# An antibody Fv against a HicA family toxin

The starting design is an antibody Fv whose heavy chain (HC) and light chain (LC) sit over a patch of strands and loops on the target, a HicA family toxin from a type II toxin-antitoxin system of Methanomicrobiales. Every structure and binding outcome here comes from computational prediction, and none has been measured.

Target sequence: MSVLKCDAVTKALKKKGFVLVRGRSKHIVYFFVHDGKKSEIATHLSHNKQEINDALQREMAEQTYLSKTEFAEMVSCKIGYDELVARYVDLGLLQKD

Starting design: VH: EVQLVQSGAEVKKPGSSVKVSCKASGGSFGFYALSWVRQAPGQGLEWMGGIDSVKDTINYAQKFQGRVTITADESTSTAYMELSSLRSEDTAVYYCARFGRTEEDPGVSWGQGTLVTVSS VL: NFMLTQPHSVSESPGKTVTISCTRSSGSIKSDDVYWYQQRPGSAPTTVIYRDSERPSGVPDRFSGSIDSSSNSASLTISGLKTEDEADYYCQSYDSSTETVVFGGGTKLTVL

Backbone model:
């Protein structure tokens, strides 16, 4: 309920279909990719963070179209890639396979 | 490794326009930035403008604003730079440079250059 | 936009080490990635350092890049200097406030 390790969050994002994209400045953006295509679903991290506090967790959840609880469940692997794809299709953010 | 192949050299009259192409291959899907850079004889590298495929934006150096148009055709992975109202001072080699934005496609690739000569 | 200032020329003997500076006029050198390009006469530029200190595949490890916050500069260091290193070298960074690219003026490296 508190903080998440940055390493755990980044590992989960990569497992769940997010691709690390480095900005032309030193900001890091993770884009959800499905069928080899960039989506509009993206979340940001600063490269100098060790932990992700409650406020940043809420911000990242909003950016990924998840509740804060669902975001935590994605990090803990209770929500997987296929479930994210289905959710994003249902929201109209991705085209159905 | 991304490969960039540019269109061939051009000889142009003052007042005309030139359109240079830059075809990219070997890169991953659409996470890149692409710059147009020119170099007049004996001079340094000068940025003209570029594409940010992550933000879906196109930006221009102030010096060229109003004379340069940069476009891309995603279906052919080809970028274009058009420079209008050509003057003799626009004689230069024009380069495209592609900046990879992912772990799988890091770094910068340069095209071979396109000589544009503006003469009467 | 800020400026990136490089020495006009540097020279050194084969086998020695040379350092080419790239000083940012305003804002922090640490804010944006620095790239280094090598250009031999008659050729397109090639990348020798990206993202401050990374080497592309095929670039020898005697090429290194670094950042010095106290002088607000980046440096390209070439050790074990060889005659084929004689070229023009450009630094480049990004101005995030205007979303534009900035090149240094270039440095001619002569290997004596």
């Amino acid at each position: 309920m508190s903080v998440l390790k940055c390493d755990a969050v980044t590992k989960a994002l990569k497992k769940k279909g997010f691709v690390l994209v480095r900005g032309r400045s030193k900001h890091i953006v993770y884009f959800f990719v499905h069928d080899g295509k960039k989506s509009e679903i993206a979340t940001h991290l600063s490269h100098n963070k060790q932990e992700i506090n409650d406020a940043l967790q809420r911000e990242m959840a909003e950016q990924t179209y998840l509740s804060k609880t669902e975001f935590a469940e994605m990090v803990s692997c209770k929500i997987g890639y296929d479930e994210l794809v289905a959710r994003y299709v249902d929201l109209g953010l991705l085209q159905k396979d | 490794e991304v490969q960039l192949v540019q269109s061939g050299a051009e000889v142009k009259k003052p007042g005309s326009s030139v359109k240079v192409s830059c075809k990219a291959s070997g890169g991953s899907f659409g996470f890149y930035a692409l710059s147009w850079v020119r170099q007049a004889p004996g001079q340094g590298l000068e940025w003209m403008g570029g594409i940010d495929s992550v933000k879906d934006t196109i930006n221009y150096a102030q010096k060229f604003q109003g004379r340069v148009t940069i476009t891309a055709d995603e279906s052919t992975s080809t970028a274009y730079m058009e420079l209008s109202s050509l003057r003799s001072e626009d004689t230069a080699v024009y380069y495209c440079a592609r900046f990879g934005r992912t772990e799988e496609d890091p770094g910068v690739s340069w095209g071979q250059g396109t000589l544009v000569t503006v003469s009467s | 936009n800020f400026m990136l200032t490089q020495p006009h020329s540097v020279s050194e003997s084969p086998g020695k080490t040379v350092t080419i500076s790239c000083t940012r006029s305003s804002g922090s050198i640490k804010s944006d990635d620095v790239y280094w390009y090598q250009q031999r006469p008659g050729s397109a530029p090639t990348t020798v350092i990206y993202r401050d200190s990374e080497r592309p595949s095929g670039v020898p490890d005697r090429f290194s890049g670094s950042i010095d916050s106290s002088s607000n500069s980046a440096s390209l260091t070439i050790s074990g200097l060889k005659t084929e290193d004689e070229a023009d070298y450009y630094c480049q960074s990004y101005d995030s406030s205007t979303e534009t690219v900035v090149f240094g003026g270039g440095t001619k490296l002569t290997v004596l």

Residues are numbered sequentially along each chain, not by an antibody convention. HC Phe31 lies against target Val19, Val21, Phe31, Val33 and Lys38, a largely hydrophobic patch that HC Val54 also touches. Much of the remaining site is positively charged. HC Asp56 forms a salt bridge with target Lys38, HC Glu103 with target Lys14, LC Asp33 with target Arg22, and LC Asp52 with target Lys26. HC Ala33 and LC Tyr94 rest against target Arg24.

## The heavy chain at target Arg24 and the hydrophobic patch

Is a design with HC Ala33Val at least as good as the starting one? Yes, it is predicted to surpass it. Valine touches target Arg24 as alanine does, and its extra methyl groups may fit more snugly along the arginine. Elsewhere, LC Asp32 gains a hydrogen bond to target Ser25, while HC Arg101 loses one to the backbone of target Arg22. This becomes the working design.

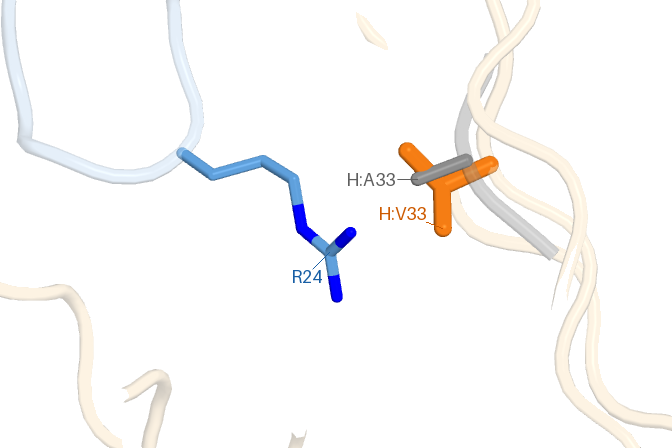
HC Ala33Val beside target Arg24, with the old side chain in gray, the new one in orange and the target in blue. The close-ups each come from a single predicted structure, whose polar contacts are dashed; the description keeps to bonds found in a majority of the models.

What is the expected effect of HC Val54Met/LC Asp32Trp? It is expected to diminish binding greatly, so the working design stands. Beforehand, HC Val54 touches target Val21 and Phe31 and makes a backbone hydrogen bond with target Lys38, while LC Asp32 bonds to target Ser25. Afterward, the Fv cannot be placed reliably. Either larger side chain might crowd the interface.

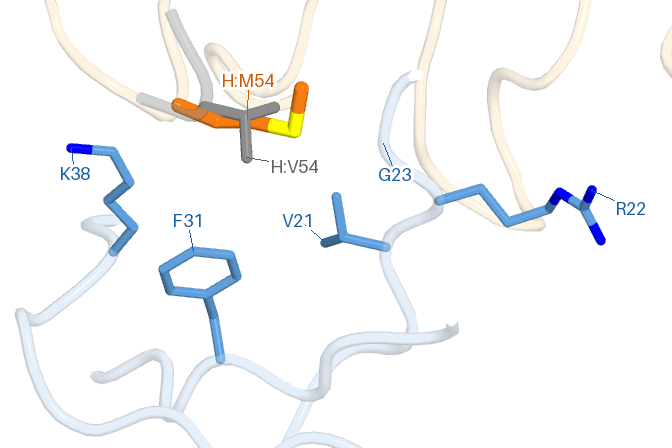
HC Val54Met with target Val21, Arg22, Gly23, Phe31 and Lys38.

Is binding lost with HC Phe31Leu? Yes, predicted binding declines sharply, and the change is dropped. The phenylalanine spans the hydrophobic patch, whereas leucine yields no dependable pose. Since leucine is also hydrophobic, the size and flat shape of the ring probably matter.

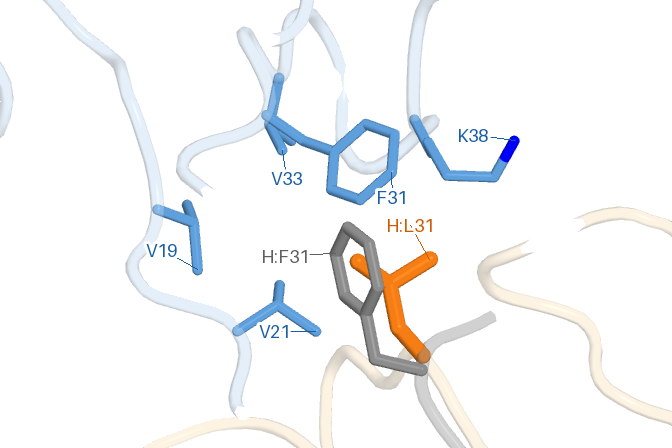
HC Phe31Leu with target Val19, Val21, Phe31, Val33 and Lys38.

Would swapping in HC Phe31Tyr/LC Asp33Tyr be an upgrade? No, it is a large predicted downgrade and is not kept. In the working design, HC Phe31 covers the patch, and LC Asp33 pairs with target Arg22 while touching target Lys26. The new contacts are too uncertain to describe. A hydroxyl may be costly to bury among valines, or the missing negative charge may hurt, but this design cannot separate the two.

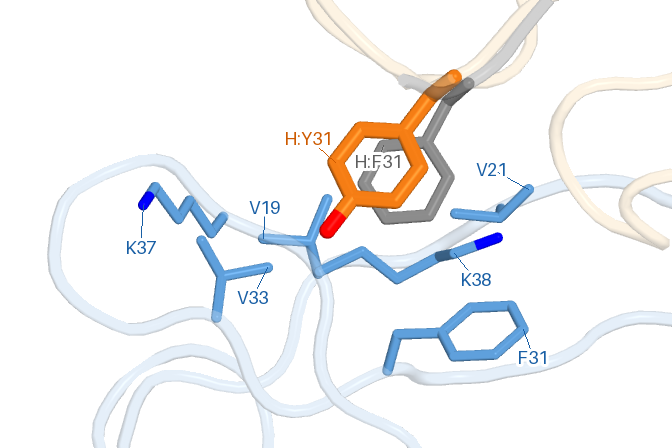
HC Phe31Tyr with target Val19, Val21, Phe31, Val33, Lys37 and Lys38.

## Around target Arg22 to Lys26, and target Lys14

Does HC Asp52Ser/LC Ser31Gly at least match the working design? No, it is predicted to fall short and is set aside. HC Asp52 forms a salt bridge with target Arg24, whereas serine finds no steady partner. LC position 31 only grazes target Ser25 and Lys26 either way, so the lost charge is the likelier cause. HC Val33 and Arg101 also leave target Arg24 and LC Asp32 loses its bond to target Ser25, although LC Glu99 gains a backbone hydrogen bond with target Arg24.

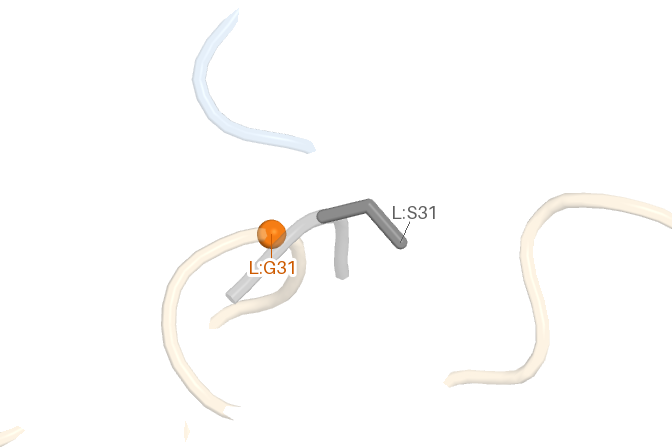
LC Ser31Gly, with no target residue near enough to be drawn.

How is LC Ser31Glu/Asp33Trp expected to affect binding? It is expected to weaken it severely, and neither change is kept. Glutamate at LC position 31 stays at the fringe of target Ser25 and Lys26, like serine. Tryptophan keeps the contact with target Lys26 and bonds to the backbone of target Gly23, but the salt bridge to target Arg22 is gone. A neutral hydrogen bond may be a poor exchange on so positive a surface.

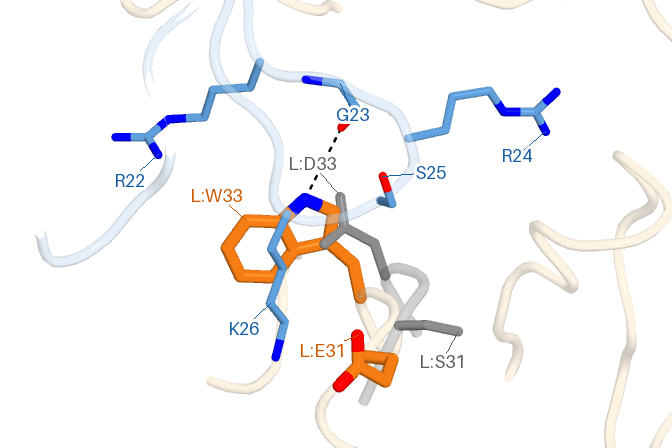
LC Ser31Glu/Asp33Trp with target Arg22, Gly23, Arg24, Ser25 and Lys26.

Is binding lost with LC Asp32Asn/Tyr94Ser? No, a gain is predicted. Where the aspartate bonds to target Ser25, asparagine bonds to the backbone of target Arg24. Its amide can donate a hydrogen bond as well as accept one, which may suit this loop. Serine at LC position 94 still touches target Arg24, as tyrosine does. Neither change can be credited alone, and both enter the working design.

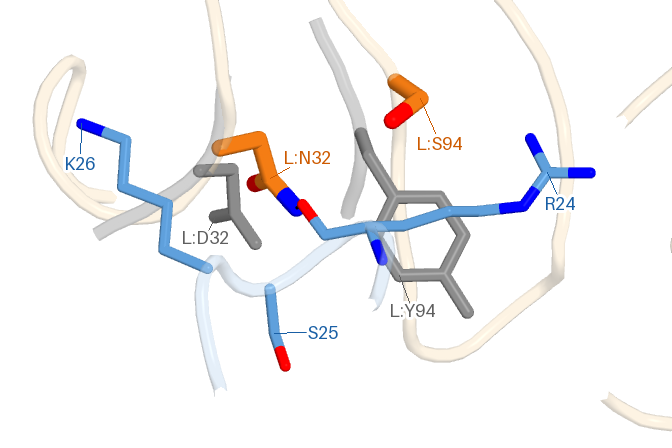
LC Asp32Asn/Tyr94Ser with target Arg24, Ser25 and Lys26.

Would HC Glu103Asp/LC Ser96Leu be an upgrade? No, it is a steep computed downgrade, and the working design stays. HC Glu103 pairs with target Lys14 and lies against target Leu20, but aspartate, one carbon shorter, hardly reaches either. This suggests that reach matters as well as charge. LC position 96 touches target Arg24 and Ser25 with either side chain. LC Asp33 also loses its salt bridge to target Arg22, while LC Glu99 gains a backbone hydrogen bond with target Arg24.

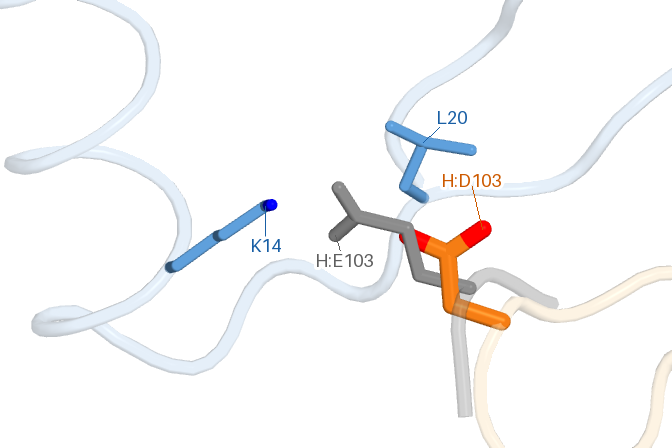
HC Glu103Asp with target Lys14 and Leu20.

Does HC Glu103Ala/LC Asn32Gln clear the bar set by the working design? No, its predicted binding falls short, so it is not adopted. Alanine gives up the salt bridge to target Lys14 and only brushes target Leu20. Glutamine rests against target Ser25 in place of asparagine's bond to the backbone of target Arg24. Either loss could be responsible, and a new backbone hydrogen bond between LC Glu99 and target Arg24 apparently does not compensate.

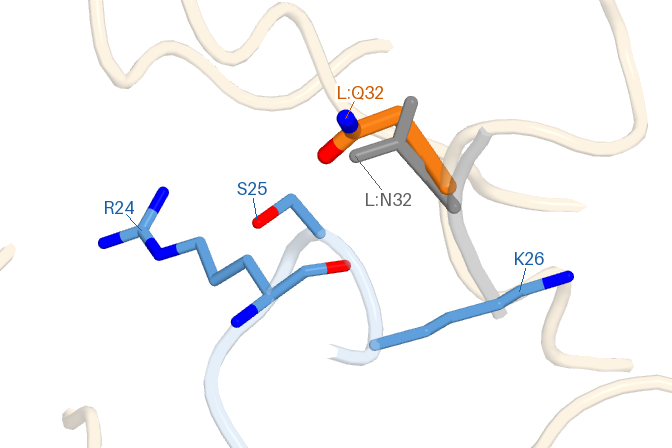
LC Asn32Gln with target Arg24, Ser25 and Lys26.

What effect is expected from HC Asp52Glu/LC Ser94Met? Binding is expected to diminish, and the pair is dropped. Glutamate keeps the salt bridge with target Arg24, and methionine touches that arginine as serine does. HC Arg101 regains its bond to the backbone of target Arg22, but HC Val33 parts from target Arg24 and HC Val54 from target Val21. The longer side chains may nudge the neighbouring packing out of place.

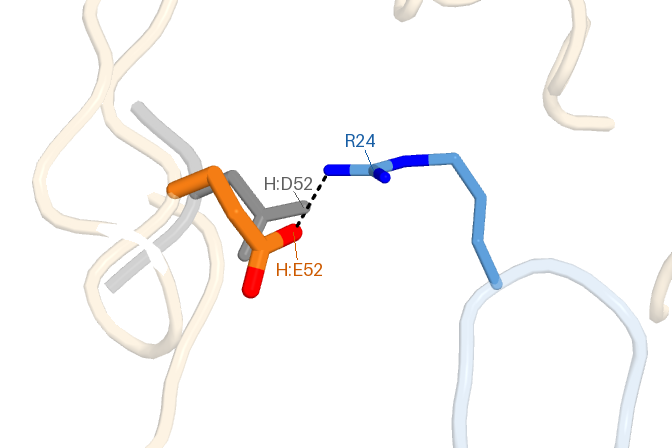
HC Asp52Glu beside target Arg24.

Is binding lost with LC Asp33Gln/Asp52Trp? Yes, modelled binding declines drastically, so both aspartates stay. LC Asp33 pairs with target Arg22 and LC Asp52 with target Lys26, and with the replacements no trustworthy pose emerges. The loss of negative charge is a plausible cause, though the bulk of tryptophan could contribute.

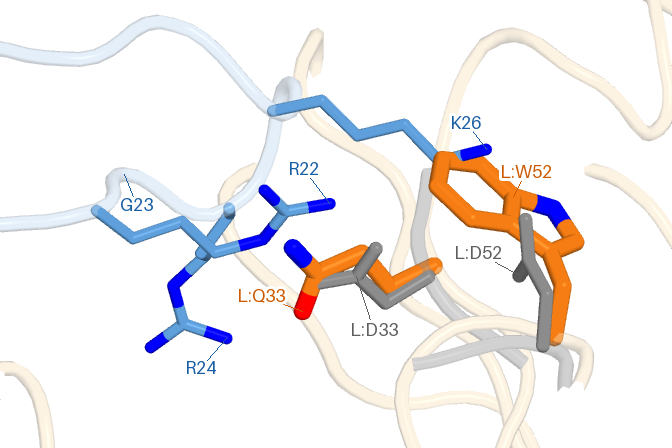
LC Asp33Gln/Asp52Trp laid onto the working design's pose, with target Arg22, Gly23, Arg24 and Lys26.

## The hydrophobic patch and its rim

If HC Thr102Phe is swapped in, is that an upgrade? No, it is a major predicted downgrade, and threonine stays. Threonine sits against target Val19, while the phenylalanine design has no reliable placement. A ring might seem to suit a valine neighbour, but there may be room only for a small side chain.

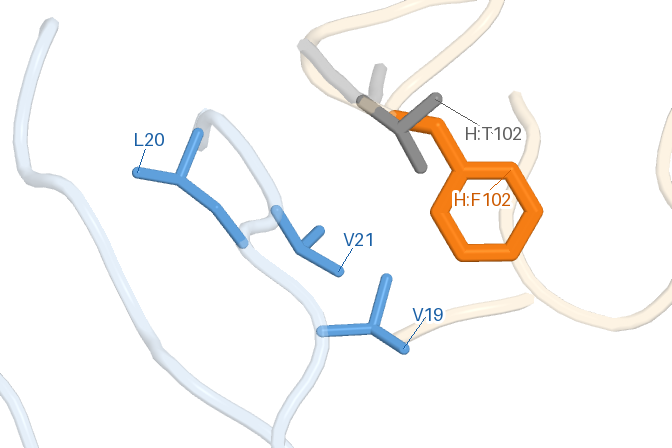
HC Thr102Phe with target Val19, Leu20 and Val21.

Is HC Ser53Asp/Val54Gln at least as good as the working design? No, it is computed to fall short and is not kept. Aspartate retains serine's backbone hydrogen bond with target Lys38 and adds a salt bridge to it. Glutamine still touches target Phe31 but loses valine's contact with target Val21 and its backbone bond with target Lys38. HC Val33 also leaves target Arg24. These losses appear to outweigh the new charge pair.

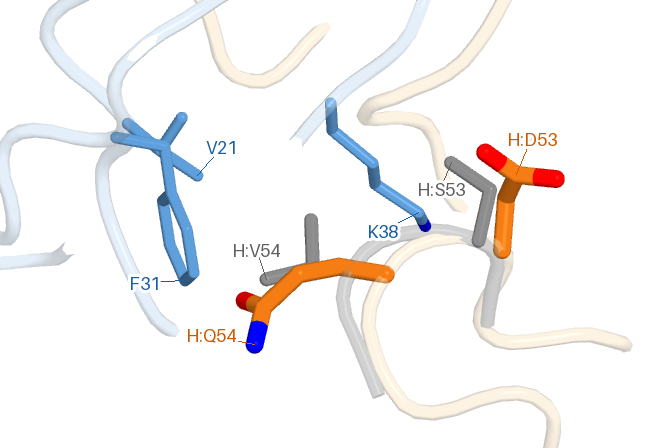
HC Ser53Asp/Val54Gln with target Val21, Phe31 and Lys38.

What is HC Phe31Thr/LC Thr100Glu expected to do to binding? It is expected to reduce it greatly, leaving the working design as it is. There, HC Phe31 touches target Val19, Val21, Val33 and Lys38, while LC Thr100 only skims target Arg24. The new design gives no credible pose. Threonine is probably too small and polar to cover the patch, though the glutamate may share the blame.

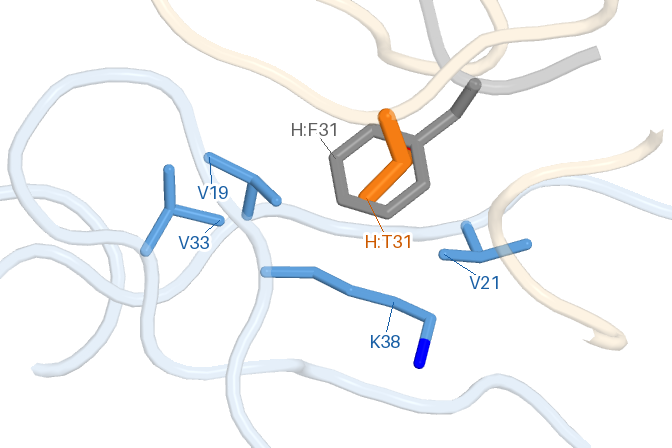
HC Phe31Thr with target Val19, Val21, Val33 and Lys38.

Is binding lost with HC Gly30Ile/LC Ser94Tyr? No, it is predicted to improve, and both changes join the working design. Glycine has no lasting target contact, whereas isoleucine reaches target Val33 and Gly36, plausibly extending the hydrophobic contact. The restored tyrosine touches target Arg24, as serine does. HC Arg101 gains hydrogen bonds to the backbone of target Arg22 and Gly23 and no longer sits near the like charge of target Arg24, and LC Ser96 bonds to target Ser25. Each change's share of the gain is unknown.

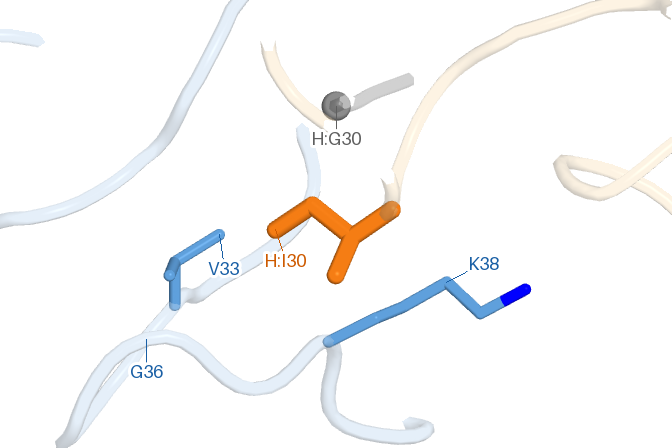
HC Gly30Ile with target Val33, Gly36 and Lys38.

## The light chain at target Arg22 and the adjoining loop

Would LC Arg51Tyr be an upgrade? No, the prediction is more of a wash, and arginine stays. Both side chains lie against target Arg22, and tyrosine removes a close approach of like charges. The contacts do not explain why that brings no benefit.

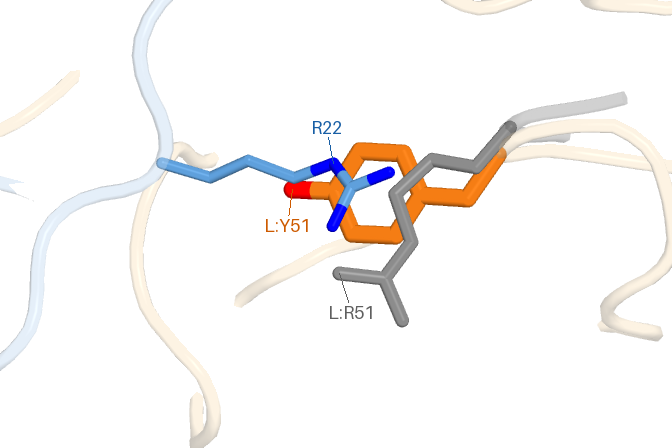
LC Arg51Tyr beside target Arg22.

Does LC Asn32Arg measure up to the working design? No, it is predicted to fall short, and asparagine stays. Arginine leans on target Ser25 instead of bonding to the backbone of target Arg24, and LC Ser96 loses its bond to target Ser25. A long, positive side chain probably suits this basic loop less well than a short amide.

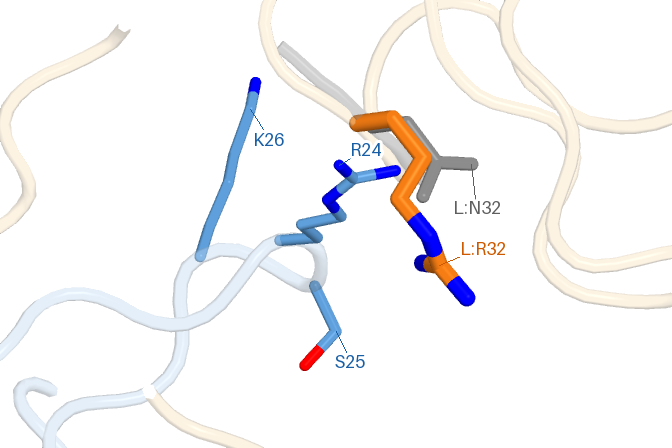
LC Asn32Arg with target Arg24, Ser25 and Lys26.

## The interface as a whole

The best design overall carries HC Gly30Ile/Ala33Val and LC Asp32Asn, with LC position 94 back at its original tyrosine. It is predicted to bind far better than the starting design, and its modelled interface is moderately confident.

Final design: VH: EVQLVQSGAEVKKPGSSVKVSCKASGGSFIFYVLSWVRQAPGQGLEWMGGIDSVKDTINYAQKFQGRVTITADESTSTAYMELSSLRSEDTAVYYCARFGRTEEDPGVSWGQGTLVTVSS VL: NFMLTQPHSVSESPGKTVTISCTRSSGSIKSNDVYWYQQRPGSAPTTVIYRDSERPSGVPDRFSGSIDSSSNSASLTISGLKTEDEADYYCQSYDSSTETVVFGGGTKLTVL

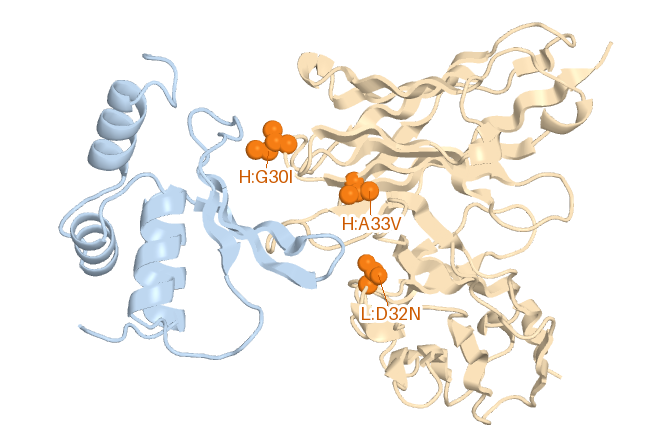
The whole final complex, with the target in pale blue, the binder in pale orange and the side chains that differ from the start as orange spheres.

On the target's hydrophobic patch, the predictions favor phenylalanine at HC position 31, flanked by the compact HC Val54 and Thr102, with HC Ile30 at the rim. Around target Arg24, they favor valine at HC position 33, a short acid at HC position 52 and a short amide at LC position 32. LC position 94 appears to tolerate serine or tyrosine, and LC position 51 arginine or tyrosine.

Elsewhere, they favor keeping acids that reach the target's positive charges: HC Glu103 for target Lys14, LC Asp33 for target Arg22 and LC Asp52 for target Lys26. The case for these, as for HC Ile30, Asp52 and Val54, rests on paired changes and is less certain. HC Asp56 pairs with target Lys38 but is never varied.

The predictions argue against replacing HC Phe31, putting a large ring at HC position 102, lengthening the side chains at HC position 54 or LC position 32, and removing or resizing the acids that form salt bridges.